Interviewer: The target is a single-stranded DNA-binding protein from an unclassified Acinetobacter.

Target sequence: MIEALVSGKMLAKPTQKEGKNKKPFVLARVTAQSHNEDSVTVSVIAFNEDAQETLLKLDKGDLVSIAGKASPKLWEDLKGEKHSSLDLVANRVLTVFDATATNSQKAEGANV

Starting minibinder: MKKAEDLLLELADYAYEQDDVALMPFVLSGFNRVEEVEENGTEKQIKEHEKMMVGMLKMKLEYVKNN

Here is the predicted structure of the unmutated complex.
């Protein structure tokens, strides 16, 4: 088991999906700095409810730190080019938006 | 790739229900592959990869259901 904390920027807006039984999960991608010339793509899946909620508040380019179970991957694309990446099952998502979430006055007048 | 996605959604339900940390990265890898093939594959590659993925995903579902 590899436990890791990965910090980087959201590569795209997260995607929420639902299983057949309406059980939601979130897919996300993060660009993490490995070396100045190379970045590592981190593919993220979140089943934990708090992690899902936090990820869904983020947009492309937002800073994020994600703690979870990591698996390094080597894969080939359809052109035969090799890529390195990291798969991460999110246990906890940490953002600079904790203050933003606290200051959000979104609780009244809108449907939940 | 719809058939492969549907099977991945079923596996996601099992990963959720069982809190299966090994199944969760399997589901993630599957969705990553679907995206790669749909974005960059030819019509022939999409058909071939869907057929192969459906076969593998059905076998994985059978295993998960019986264990």
């Amino acid at each position: 088991m590899i436990e890791a904390l990965v910090s980087g920027k959201m590569l795209a807006k997260p995607t929420q999906k639902e299983g057949k039984n309406k059980k939601p999960f979130v897919l996300a991608r993060v660009t993490a700095q490995s070396h100045n010339e190379d970045s590592v793509t981190v593919s993220v899946i979140a089943f934990n409810e708090d992690a899902q909620e936090t990820l869904l508040k983020l947009d492309k380019g937002d800073l994020v730190s994600i703690a979870g179970k990591a698996s390094p991957k080597l894969w080939e694309d359809l052109k035969g080019e090799k890529h390195s990446s990291l798969d991460l099952v999110a246990n906890r998502v940490l953002t600079v938006f904790d203050a933003t979430a606290t200051n959000s006055q979104k609780a009244e007048g809108a449907n939940v | 790739m719809k058939k492969a996605e549907d099977l991945l959604l079923e596996l996601a339900d099992y990963a959720y229900e069982q809190d299966d940390v090994a199944l969760m990265p399997f589901v993630l890898s599957g969705f990553n592959r679907v995206e790669e093939v749909e974005e960059n594959g030819t019509e022939k590659q999409i058909k071939e990869h869907e057929k192969m993925m459906v076969g593998m995903l059905k076998m994985k579902l059978e295993y998960v259901k019986n264990n």

Every structure and binding outcome discussed here is a computed prediction, not a measurement.

What does A12K do to the binder?

Designer: It ranks far worse. In the parent, A12 on helix 1 rests against target F25 and F47. The variant cannot be placed reliably, but a long, charged lysine probably fits badly against those rings.

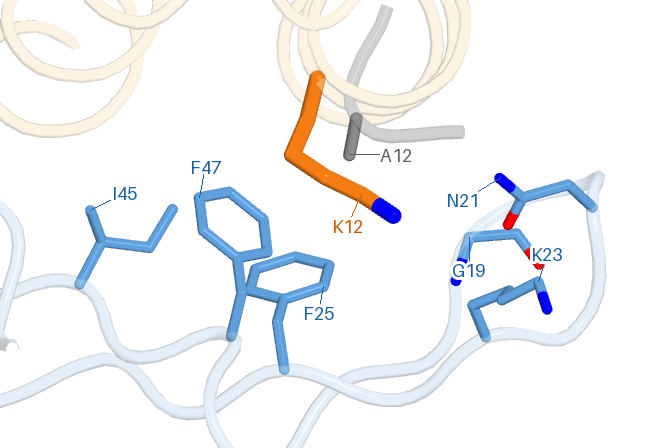
A12K near target F25, I45 and F47, with the old side chain gray, the new one orange and target residues blue. Each close-up shows one of several predicted models, with close polar atoms joined by dashes; a bond that most other predictions lack is treated as absent in the text.

Interviewer: What about D13T+Y16A+V27L?

Designer: A large predicted loss. On helix 1, D13 hydrogen-bonds to the backbone of target loop residues K20 and N21, and Y16 lies against target K23 and F47. V27, on helix 2, only grazes target I45. With three mutations and no dependable pose, the cause stays open.

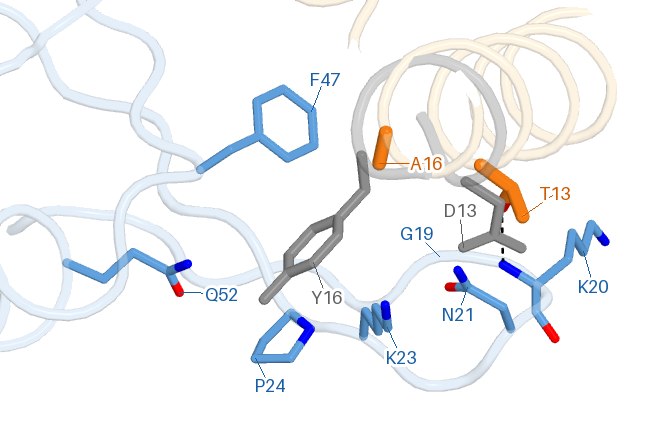
D13T and Y16A beside target K20, N21, K23 and F47.

Interviewer: And D13Y+P25Y+H49Y?

Designer: Together they are predicted to be harmless. Y13 moves its backbone hydrogen bonds to target G19 and K23. Y25, on helix 2, reaches across target K69, A70, S71, D87 and V89, where proline made little contact. Y49, on helix 3, still meets target L78. Binder E10, A12 and E17 lose contacts, so gains and losses may cancel.

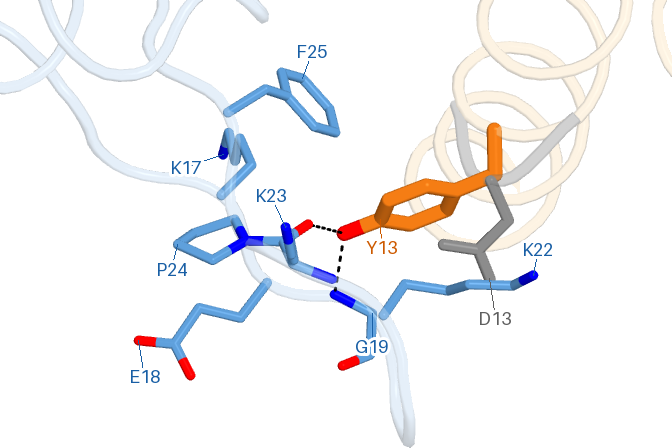
D13Y among target G19, K22, K23 and F25.

Interviewer: How does H49N compare?

Designer: It ranks about level with the parent. Asparagine gives up histidine's contact with target L78, and binder R33 loses its hydrogen bond to the target E76 backbone. Neither seems essential here.

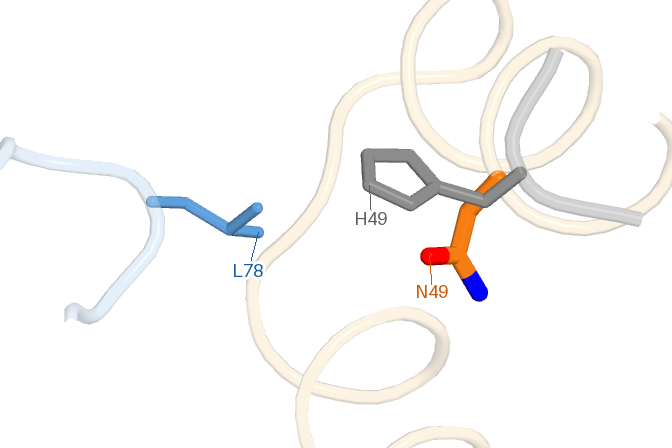
H49N near target L78.

Interviewer: What happens with L28A?

Designer: The variant is a far poorer predicted binder. L28, on helix 2, sits against target strand residues S43, V44, I45 and D87. No trustworthy pose emerges with alanine, suggesting that leucine's nonpolar bulk anchors the helix.

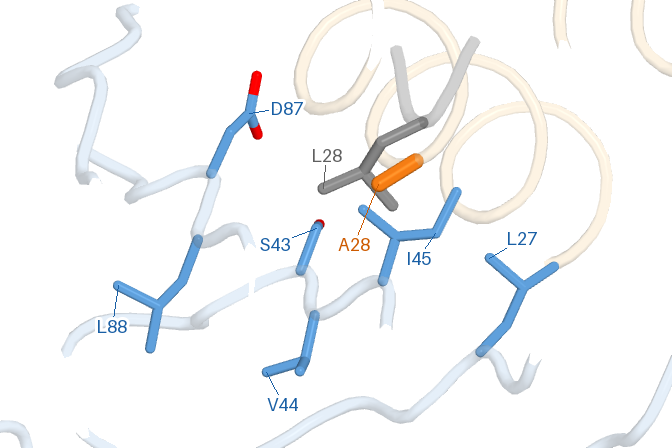
L28A facing target S43, V44, I45 and D87.

Interviewer: And L9M+V27A+R33K?

Designer: That combination ranks much worse, with its position on the target uncertain. In the parent, L9 on helix 1 covers target K17, G19 and F25, V27 skims target I45, and R33 on helix 2 bonds to the target E76 backbone. Disturbing L9's packing could matter, but no mutation is isolated.

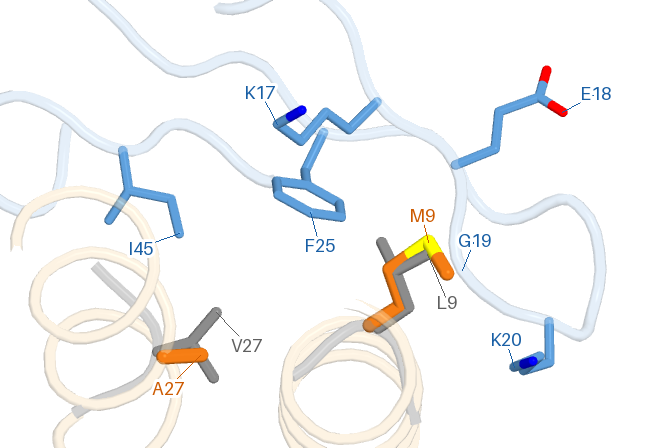
L9M and V27A, laid onto the parent's pose, near target K17, G19, F25 and I45.

Interviewer: What does E10F bring?

Designer: No real change in rank. This helix 1 position leans on target K20 as either glutamate or phenylalanine, and binder L9 now touches K20 too. The negative charge appears dispensable.

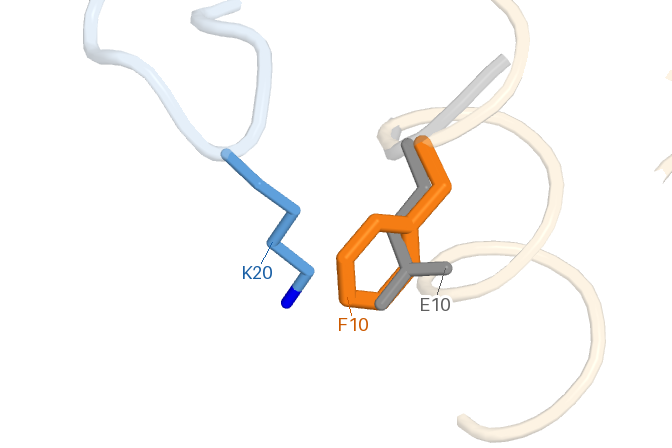
E10F beside target K20.

Interviewer: How does M24Q fare?

Designer: It is a predicted gain and becomes the parent. On helix 2, glutamine lies against target F47 and V89, just as methionine did. A polar tip on a similarly slender chain may suit the spot, but the contacts don't explain the gain: binder A12 actually loses target F47, and S29 its hydrogen bond to target D87.

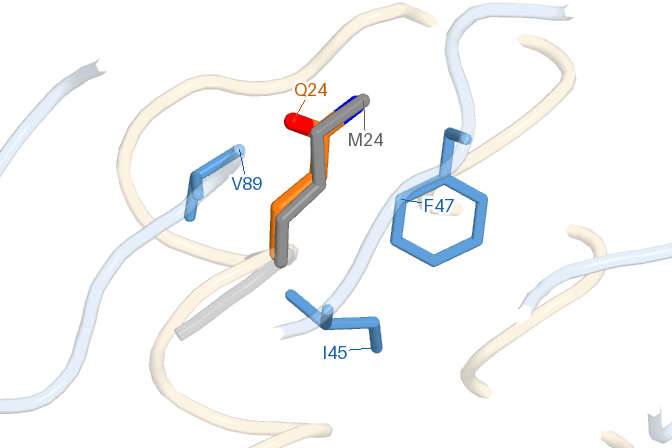
M24Q near target I45, F47 and V89.

Interviewer: From that parent, what about E35W?

Designer: It ranks worse. E35, on helix 2, forms a salt bridge with target R29. Tryptophan lies against target L27 and R29 instead, and binder S29 regains its bond, but these apparently cannot replace the charge pair.

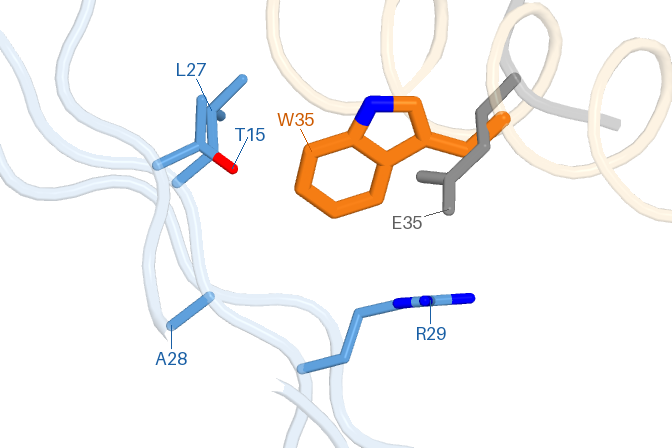
E35W beside target L27 and R29.

Interviewer: And reversing a charge with E10K?

Designer: That is predicted to be harmless. Lysine still rests on target K20 despite their like charges, and binder L9 again picks up K20. Position 10 seems indifferent to charge.

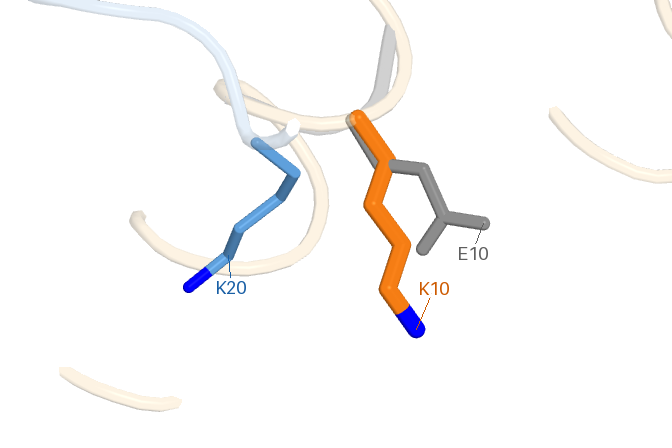
E10K next to target K20.

Interviewer: What does G41H do?

Designer: It gives a poorer predicted binder. G41, in a binder loop, brushes target L78, while histidine makes no lasting contact. Binder R33, E36 and H49 lose contacts with target E76, W75 and L78, respectively. Perhaps glycine's flexibility helps this end settle into place.

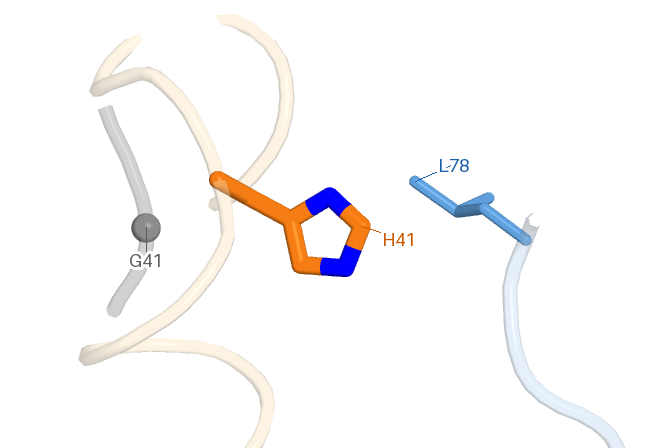
G41H near target L78.

Interviewer: How about D13E?

Designer: A large predicted loss. Glutamate keeps the backbone hydrogen bonds to target K20 and N21 but stops packing against K20, and binder E10, A15 and H49 lose contacts too. The longer reach to the same partners may shift the binder. Size alone is an unlikely explanation, since the variant carrying Y13 held its rank.

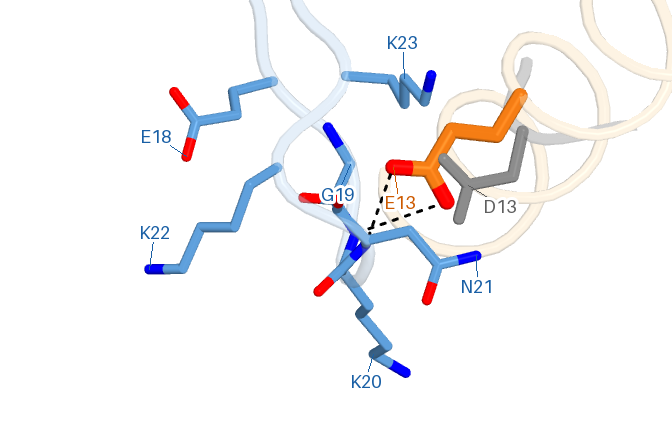
D13E at target G19, K20 and N21.

Interviewer: And P25L?

Designer: It ranks better and is carried forward with M24Q. Proline in this parent touches only target V89, whereas leucine spans S71, D87 and V89. Binder A12 also replaces A15 against target F47. Leucine probably covers the strands more fully, and removing proline may steady helix 2.

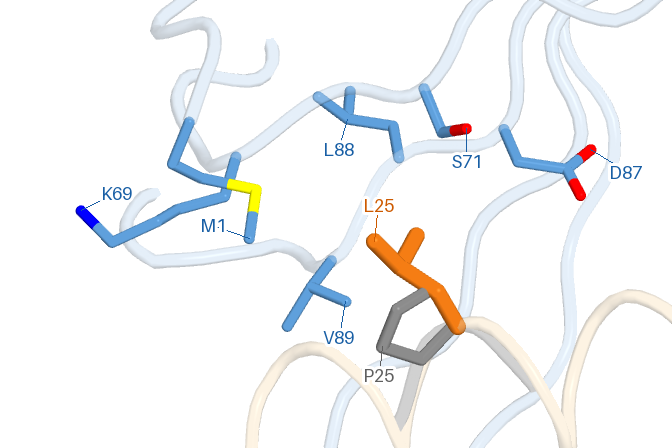
P25L against target S71, D87 and V89.

Interviewer: What comes of D13W+E36F+Q45L?

Designer: They are predicted to be very harmful. W13 touches target N21 and K23 but loses aspartate's hydrogen bonds. On helix 2, E36 lay against target W75 and D77, while F36 scarcely reaches W75. On helix 3, L45 drops glutamine's faint contact with target L78. Both ends of the interface seem to loosen, though no single mutation can be blamed.

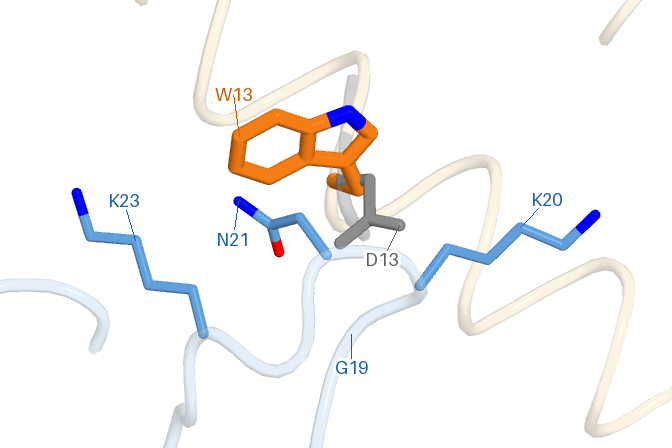
D13W beside target K20, N21 and K23.

Interviewer: And Y16W+L25K+G41F?

Designer: This variant ranks worse. W16 keeps target K23 and F47, and F41 only skims target L78. K25 trades leucine's packing on target S71 and D87 for contact with K69 and hydrogen bonds to A70 and S71. As with G41H, binder R33 and E36 lose contacts, which hints at the glycine replacement without proving it.

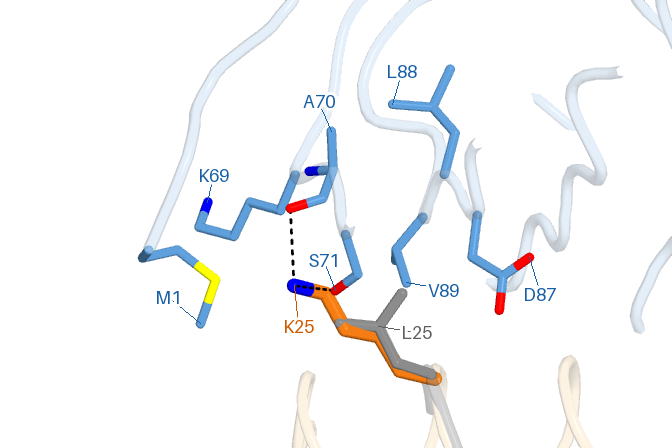
L25K among target K69, A70, S71 and V89.

Interviewer: What is the effect of Q24L?

Designer: A far poorer predicted binder. Leucine still meets target F47 and V89, but binder A12 loses packing on target F47, and D13 on target N21. Since methionine and glutamine both do better, leucine's branching closer to the backbone may fit awkwardly.

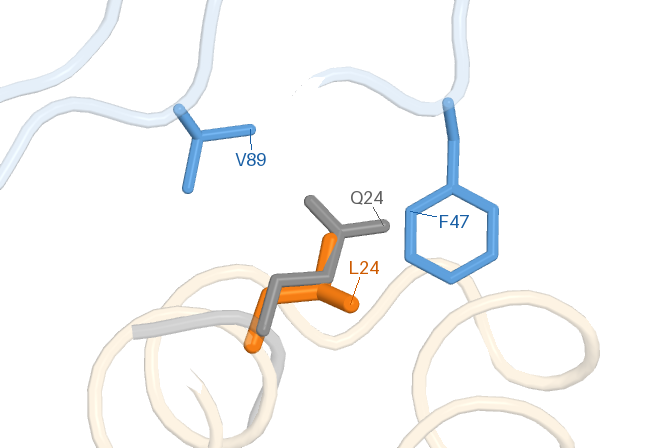
Q24L beside target F47 and V89.

Interviewer: What about D6Q+D13N+L25R?

Designer: That is a heavy predicted loss. Q6, on helix 1, gives up the salt bridge to target K20. N13 loses the loop hydrogen bonds and touches only target K22, while R25 retains only target S71. Binder V21, Q24 and N32 shed contacts too. Any of the three mutations could contribute.

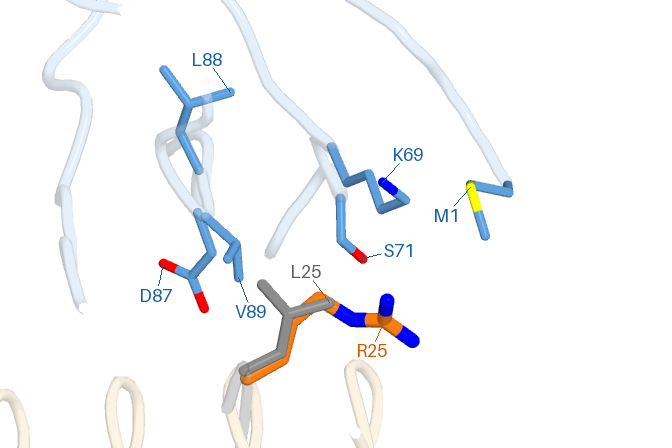
L25R near target S71, D87 and V89.

Interviewer: And D13S+Y16G+E36Y?

Designer: The combination is predicted to be helpful and becomes the parent. S13 keeps the backbone hydrogen bonds to target K20 and N21 and adds one to the N21 side chain. G16 gives up most of tyrosine's contact, and binder L9 gains a backbone-to-backbone bond with target K20. Y36 lies against target W75, D77 and L78 and bonds to the L78 backbone. Smaller residues may let the target loop approach, while tyrosine removes a negative charge near D77, but the credit cannot be divided.

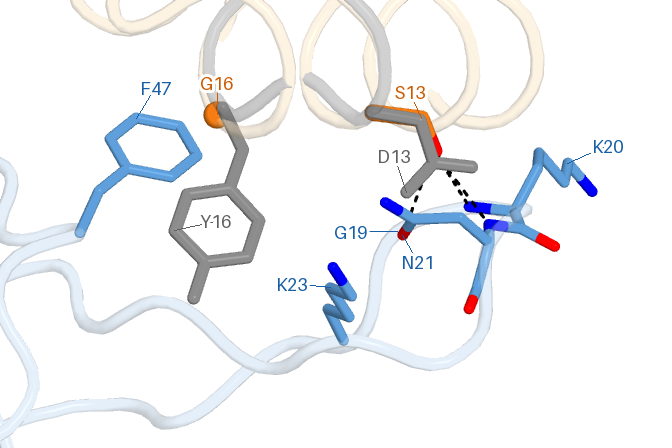
D13S and Y16G near target K20, N21, K23 and F47.

Interviewer: Which design is best overall?

Designer: The one carrying D13S+Y16G+M24Q+P25L+E36Y. It ranks far better than the start, and its interface is predicted with confidence.

Final sequence: MKKAEDLLLELASYAGEQDDVALQLFVLSGFNRVEYVEENGTEKQIKEHEKMMVGMLKMKLEYVKNN

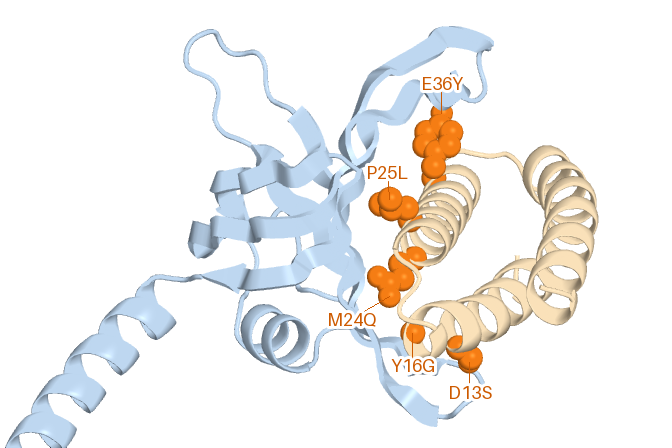
The final complex, with the target pale blue, the binder pale orange and side chains that differ from the start as orange spheres.

Interviewer: So what does this target want from a binder?

Designer: The predictions favor a nonpolar center: leucine at binder position 28 against target S43 through I45, leucine at 25 over target S71, D87 and V89, and a small alanine at 12 against target F25 and F47. Binder L9 and F31 also cover F25, though neither is tested alone. At 24, glutamine is preferred to methionine, and strongly to leucine.

Around that center, they favor an acid at 35 for target R29 and a short hydrogen-bonding residue at 13 for the target K20 and N21 loop. The best design pairs S13 with G16 and Y36, supported only as a set, and keeps D6 paired with target K20 and N32 bonded to target R29, S43 and D87. Positions 10 and 49 look tolerant.

The predictions argue against lysine at 12, glutamate at 13, shrinking L28, trading E35 for an aromatic ring and adding bulk at G41.